Client: The site I want to cover on the UPF0235 protein EKK54_05490, from Pseudomonadota, mixes greasy side chains with charged ones and exposed backbone. How does a binder bury the first without stranding polar groups that are comfortable in water?

The target sequence is: MVNDKFQLKSANELIVELYVQPGAKVSQVIGCHGERLKIKISSPPVDGKANQEVIDFFAKLFDIARRDVELISGEKSRNKRVLLRGDAQVFMDTLQKLIA

My starting design, a 93-residue minibinder, is: DEKKRRRRERYMEEFEDAIEELRRALAEVGGSKRFRGRYIDIKAEYYHKVAKVMSNADEEDDETIERKFREAMRELRREIKEFKRLVREALQQ

Modelled complex:
Amino acid sequence: MVNDKFQLKSANELIVELYVQPGAKVSQVIGCHGERLKIKISSPPVDGKANQEVIDFFAKLFDIARRDVELISGEKSRNKRVLLRGDAQVFMDTLQKLIA
Amino acid sequence: DEKKRRRRERYMEEFEDAIEELRRALAEVGGSKRFRGRYIDIKAEYYHKVAKVMSNADEEDDETIERKFREAMRELRREIKEFKRLVREALQQ
């Protein structure tokens, strides 16, 4: 099934389309924002800090190295794209369950 | 606010300790793909539940927040126990 929020680039690479809301008390997936996965992150709304927390959030969530989470677009935007390297099907299935 | 922040920190620390217990069990099967997927699912589900409780903490009294946190942790600990049981069965092969 094609999913606008998720693109399986390969068995080991998942692209996730994000809408990122900084300033939360605890980082978490909170649902959808249009065609994007909506997440809150626990960082001040300061450039660089939000991006670091997005990377940290996914690395910690999936127990993968920080280098395996790459911000591929949206450095200065709430609309971000990240690449997750690892078991992409598991990552996608897990995220889909959190928004179901 | 300071009191609520400290409570969030204590709760998150307790959650993280439980997840480390789960991670150590995964390590016993060498991070097997089957078990790794189940590990990630459990971690993500209960992080989500705990984060939700913490996000609502300003809207509810301390007793309600404690009860909800304890309920989520009780469920998580049941999942950890079952995960460990499955690991033990796999190692007996």
């Amino acid at each position: 099934m094609v999913n606008d929020k998720f693109q399986l680039k390969s068995a080991n690479e998942l692209i996730v389309e994000l809408y990122v809301q900084p300033g939360a008390k605890v980082s978490q997936v909170i649902g959808c924002h249009g065609e994007r996965l909506k997440i809150k992150i626990s960082s001040p709304p300061v450039d660089g800090k939000a991006n670091q927390e997005v990377i940290d959030f996914f690395a910690k969530l999936f127990d993968i190295a920080r280098r395996d989470v790459e911000l591929i677009s949206g450095e200065k935007s709430r609309n971000k794209r990240v690449l997750l390297r690892g078991d992409a099907q598991v990552f996608m299935d897990t995220l889909q369950k959190l928004i179901a | 606010d300071e009191k609520k922040r400290r409570r969030r920190e204590r709760y998150m620390e307790e959650f993280e300790d439980a997840i480390e217990e789960l991670r150590r069990a995964l390590a016993e099967v060498g991070g097997s793909k089957r078990f790794r997927g189940r590990y990630i699912d459990i971690k993500a589900e209960y992080y989500h539940k705990v984060a939700k409780v913490m996000s609502n903490a300003d809207e509810e009294d301390d007793e309600t927040i404690e009860r909800k946190f304890r309920e989520a942790m009780r469920e998580l600990r049941r999942e950890i126990k079952e995960f460990k049981r499955l690991v033990r069965e796999a190692l007996q092969q």

Consultant: It has to offer hydrocarbon to the greasy parts and replace the hydrogen bonds that water provides elsewhere. Every structure and outcome here is computed, with no experiment behind it. Each trial makes one substitution in the binder and is compared with the template, meaning the best design so far.

Client: What happens to affinity when Glu16Asp is introduced?

Consultant: Predicted affinity rises. In the binder's first helix, Glu16 lies against the target's Lys60 and forms a salt bridge with it. Aspartate gives up the packing but keeps the bridge, perhaps with less flexibility to lose on binding. Asp16 joins the template.

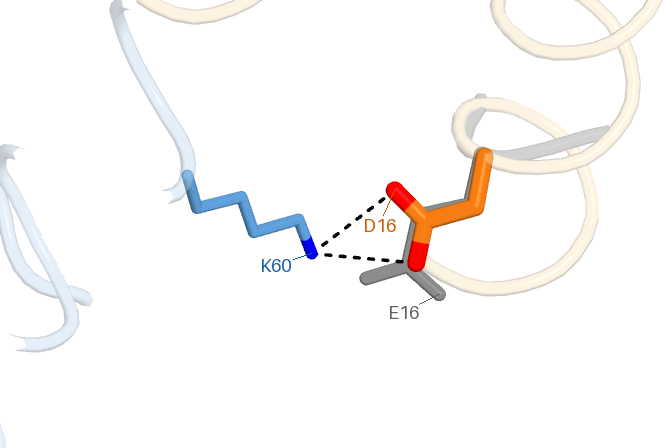
Glu16Asp beside the target's Lys60, with the old side chain in gray, the new one in orange and the target in blue. Only one of the repeated predictions is pictured each time, with dashes for its possible hydrogen bonds; the text goes by what most predictions agree on, which may be fewer bonds.

Client: Which direction does binding move with Arg23Lys?

Consultant: Nowhere; the prediction stays about flat. Arg23, also in the first helix, only grazes the target's Asp63, whereas lysine forms a salt bridge with it. Meanwhile the binder's Tyr47 loses its packing against target Phe57, which may cancel any gain. The template keeps arginine.

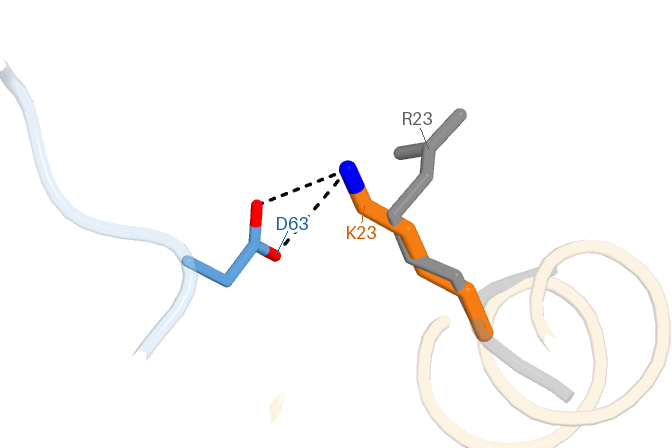
Arg23Lys with the target's Asp63.

Client: Can I order Ile40Val without worrying about losing binding?

Consultant: No, predicted binding drops sharply. Ile40, in the second helix, nestles against the target's Phe62, Val90 and Thr94. Valine touches the same residues, and the binder's Ala44 even gains contact with target Leu98, so the contacts don't explain the drop. Having one carbon fewer, valine may fill this largely hydrophobic patch less snugly. Ile40 stays.

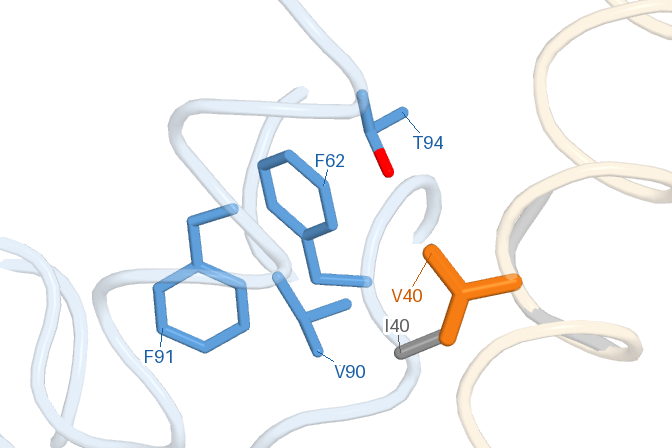
Ile40Val among the target's Phe62, Val90, Phe91 and Thr94.

Client: Does Lys43Phe undermine what the template already does well?

Consultant: Yes, it is predicted to undermine it severely. From the second helix, Lys43 donates a hydrogen bond to the backbone of the target's Lys60. With phenylalanine, the binder has no reliable modelled placement. The ring cannot donate that bond and may be too bulky here, so lysine remains.

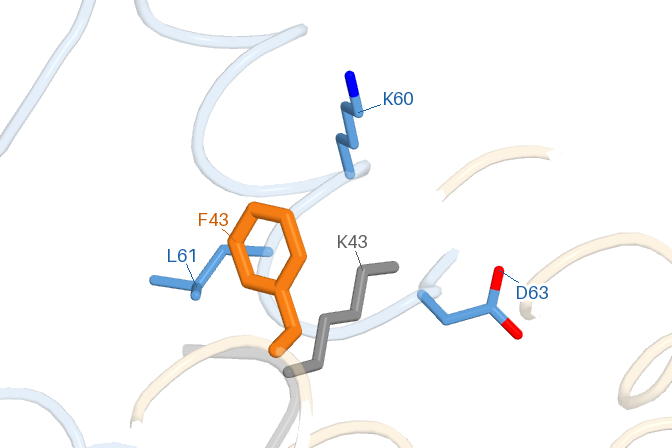
Lys43Phe near the target's Lys60, Leu61 and Asp63.

Client: What happens to binding if we go with Tyr47Asn?

Consultant: It is expected to get much weaker. Tyr47, one helical turn further along, rests against the target's Ser27 and hydrogen-bonds to its backbone, and in the starting design it also meets target Phe57. The asparagine variant yields no trustworthy complex. Its amide can form hydrogen bonds, but probably lacks the reach and broad surface of the ring. We keep tyrosine.

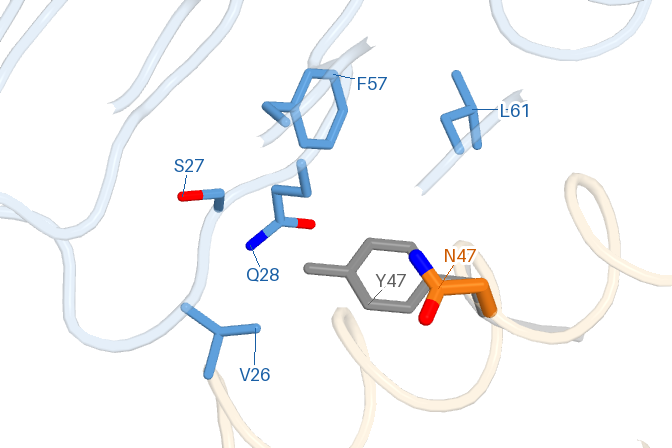
Tyr47Asn with the target's Val26, Ser27, Gln28, Phe57 and Leu61.

Client: Characterise the binding outcome of Phe69His.

Consultant: Predicted binding is essentially unchanged. Position 69 is in the third helix, and neither ring makes lasting contact with the target. Elsewhere, the binder's Ala44 settles against target Leu61, while its Arg8 comes near the similarly charged target Lys25. These shifts bring no net benefit, and the template stands.

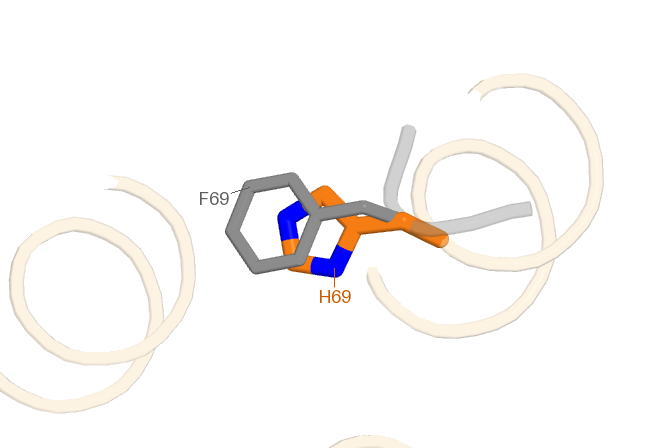
Phe69His, with no target residue close enough to be drawn.

Client: What does Ala44Leu do to affinity?

Consultant: Computed affinity falls steeply. Ala44, in the second helix, brushes the target's Leu61, Thr94 and Leu98. Leucine presses against the last two, but the binder's Ile40 loses target Phe62 and Val90, and its Asp41 loses a hydrogen bond to target Thr94. New polar contacts from binder Tyr39 and Lys43 to target Asp63 and the Leu61 backbone don't compensate. The larger side chain seems to lever the helix out of position, so alanine stays.

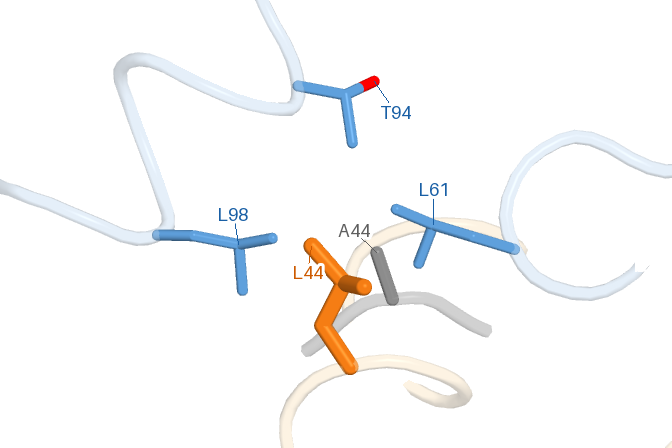
Ala44Leu facing the target's Leu61, Thr94 and Leu98.

Client: Which way does binding go with Glu89Arg?

Consultant: It stays roughly level in the prediction. This reverses a charge in the third helix, but neither side chain has a steady partner on the target, which probably explains the indifference. The substitution is not carried forward.

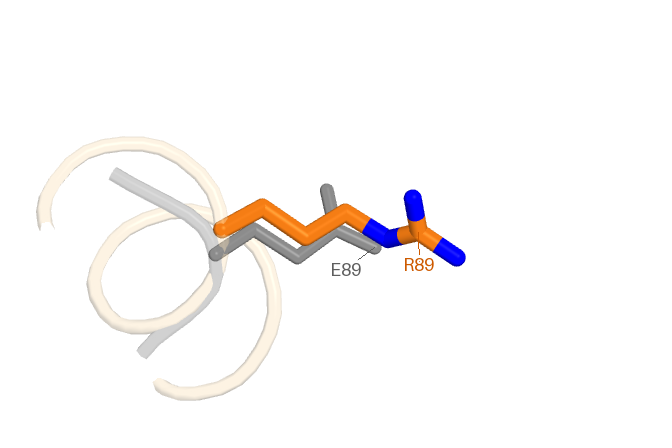
Glu89Arg, with no target residue near enough to show.

Client: Could I order Arg36Glu without risking binding?

Consultant: No, binding likely drops, going by the prediction. In the starting design, Arg36 of the second helix hydrogen-bonds to the backbone of target Phe62 and Asp63, but in this comparison neither arginine nor glutamate holds a steady contact. The variant even adds a hydrogen bond from binder Tyr39 to target Asp63, and packing between binder Ala44 and target Leu61, so contacts leave the loss unexplained. A negative charge may be unwelcome near the target's Asp63 and Asp87. Arg36 is retained.

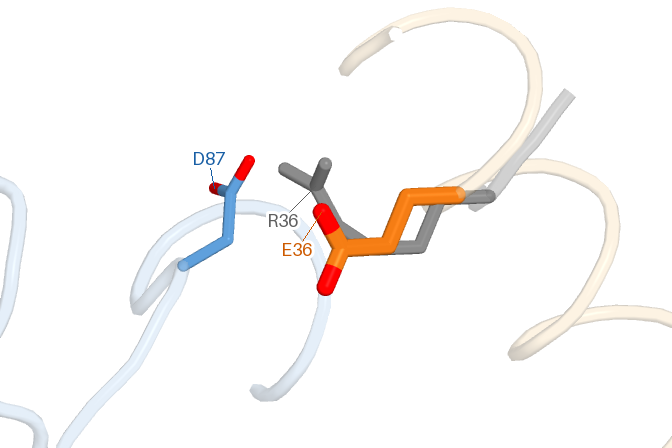
Arg36Glu with the target's Asp87.

Client: Does Arg8Lys undercut the template?

Consultant: Yes, modelled binding suffers. Arg8, in the first helix, lies along the target's loop residues Lys25 and Val26, while lysine only skims Lys25. Both side chains are positive, so the difference probably comes from arginine's longer reach and flat guanidinium group covering more of the loop. Arginine stays.

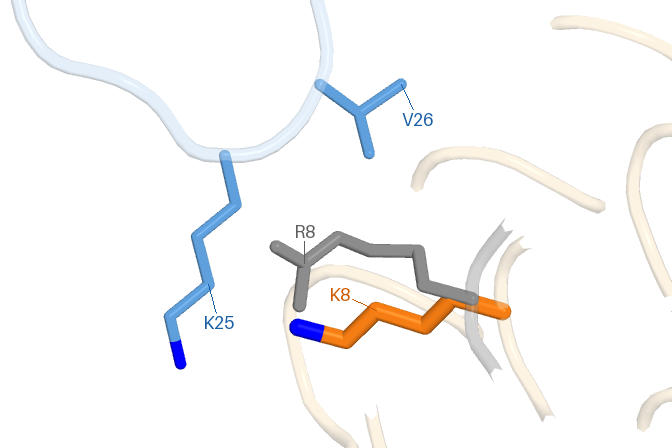
Arg8Lys beside the target's Lys25 and Val26.

Client: And if we go with Lys52Thr?

Consultant: Predicted binding improves. Lys52, in the second helix, hardly reaches the target's Gln28, whereas threonine hydrogen-bonds to it. The binder's His48 now also packs against that glutamine and bonds to it through both side chain and backbone, although binder Ser55 loses its own bond to it. A short hydroxyl-bearing residue seems to help organise partners around the amide. Thr52 enters the template.

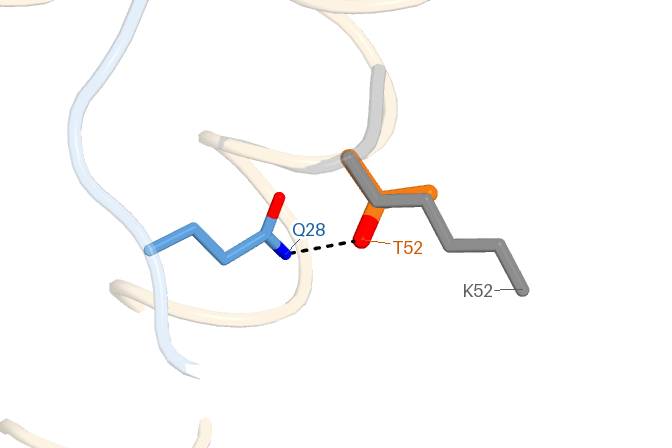
Lys52Thr with the target's Gln28.

Client: How would you characterise the outcome of Ile40Trp?

Consultant: Greatly impaired binding, as computed. Tryptophan keeps isoleucine's contacts with target Phe62 and Val90 and adds Leu61 and Asp63, but leaves Thr94. The binder's Asp41 loses its bond to target Thr94, and its His48 parts from target Leu98. Binder Tyr39 and Lys43 gain the same polar contacts as with Ala44Leu, again suggesting a helix displaced by bulk. Taken with valine, this points to a space that fits isoleucine closely, and we keep it.

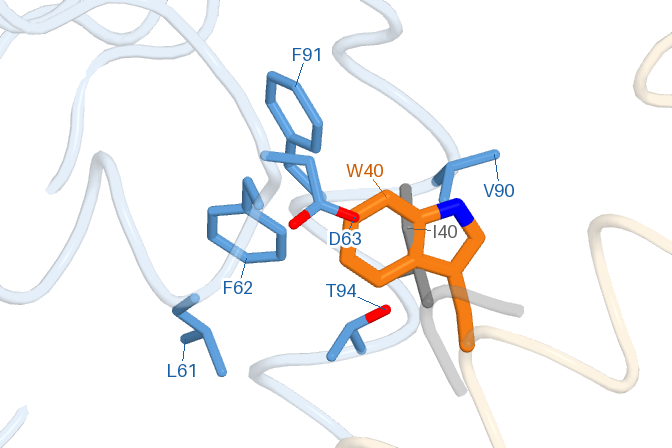
Ile40Trp among the target's Leu61, Phe62, Asp63, Val90, Phe91 and Thr94.

Client: What happens to affinity with Glu75Thr?

Consultant: Predicted affinity holds about steady. Neither glutamate nor threonine engages the target from this third-helix position, so removing the charge costs no contact and adds none. The template is unchanged.

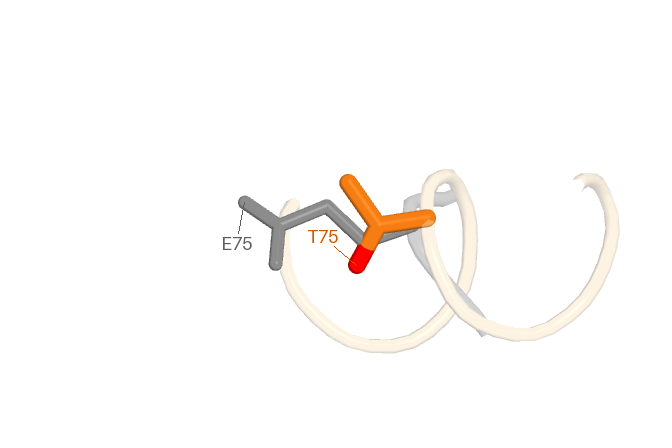
Glu75Thr, with no target residue within drawing distance.

Client: In which direction does Ala51Pro move binding?

Consultant: Far downward, in the prediction. Ala51 sits against the target's Gln28, and with proline no dependable binding arrangement emerges. Proline lacks the backbone NH that a helix needs, so it probably distorts the second helix just where it meets the target. Alanine remains.

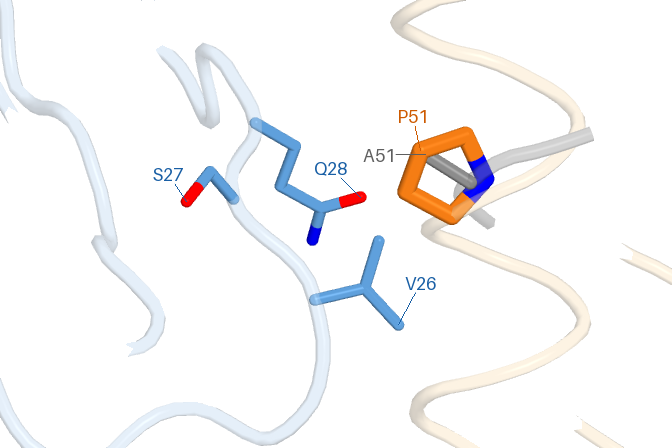
Ala51Pro near the target's Val26, Ser27 and Gln28.

Client: Now that the template has Thr52, can I order Ile40Val without losing binding?

Consultant: No, binding is again expected to drop, plainly though less steeply than before. Valine still meets the target's Phe62, Val90 and Thr94, just as isoleucine does. A looser fit remains the likely reason: touching the same neighbours need not mean filling the same space. The template keeps Ile40.

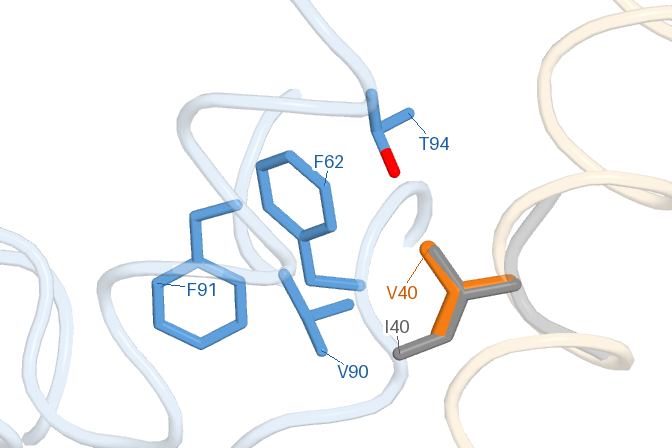
Ile40Val in the Thr52 template, with the target's Phe62, Val90, Phe91 and Thr94.

Client: Does Asp58Glu undermine the template?

Consultant: No, it keeps pace in the prediction. Asp58, in the loop after the second helix, forms a salt bridge with the target's Lys25, which glutamate only grazes. That bridge may be worth little, as is common for charge pairs exposed to water. With nothing gained, aspartate stays.

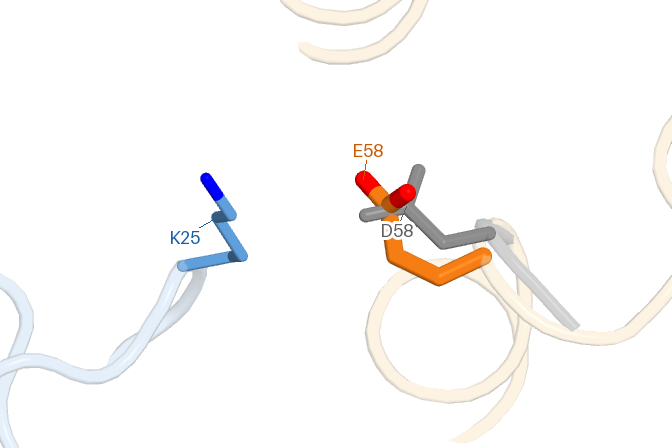
Asp58Glu beside the target's Lys25.

Client: What becomes of binding with Ser55Asn?

Consultant: It is predicted to improve. In this template Ser55, late in the second helix, hydrogen-bonds to the target's Lys40. Asparagine instead bonds to the backbone of target Lys25 and Val26 and to Gln28, while resting against Val26. The binder's Arg8, Met12 and Tyr47 also gain contact with that valine. An amide that both donates and accepts hydrogen bonds seems well suited to securing this loop. Asn55 is carried forward.

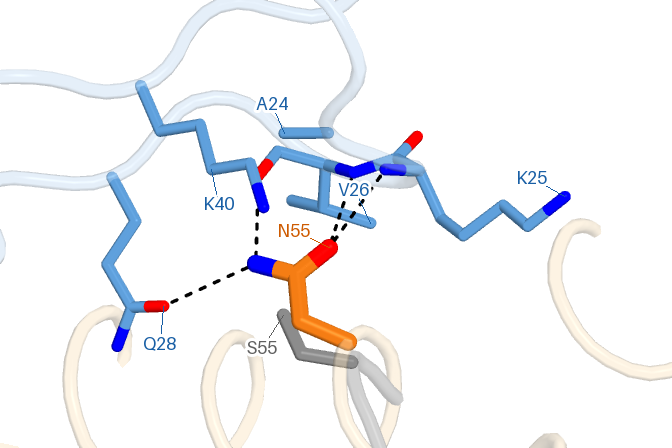
Ser55Asn with the target's Ala24, Lys25, Val26, Gln28 and Lys40.

Client: Which design comes out best overall?

Consultant: The one combining Glu16Asp, Lys52Thr and Ser55Asn. Its predicted binding is far better than the starting design's, and its interface is modelled with confidence.

Its sequence is: DEKKRRRRERYMEEFDDAIEELRRALAEVGGSKRFRGRYIDIKAEYYHKVATVMNNADEEDDETIERKFREAMRELRREIKEFKRLVREALQQ

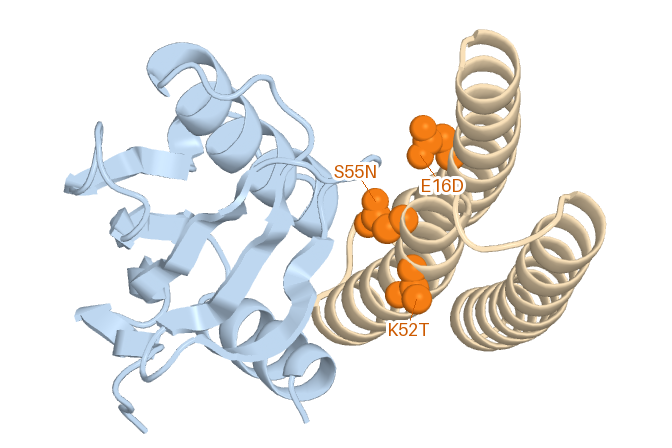
The whole final complex, with the target in pale blue, the binder in pale orange and the side chains that differ from the start as orange spheres.

Client: So what does this target want from a binder?

Consultant: The predictions favor an unbroken second helix carrying most of the interface. They favor isoleucine at binder position 40 against target Phe62, Val90 and Thr94, small alanines at 44 and 51, a hydrogen-bond donor such as lysine at 43, and tyrosine at 47 for both its ring and its hydroxyl. Along the target's stretch from Lys25 to Gln28, they favor compact polar side chains, Thr52 and Asn55, working beside His48. Arginine is preferred at binder positions 8 and 36, and aspartate at 16 opposite target Lys60.

The changes to avoid, on these predictions, are shrinking or enlarging the binder's Ile40, adding bulk at 44, putting phenylalanine at 43, removing the ring at 47, making 36 acidic and placing proline at 51. The third-helix substitutions tried make little difference, and an extra salt bridge alone is no promise of better predicted binding.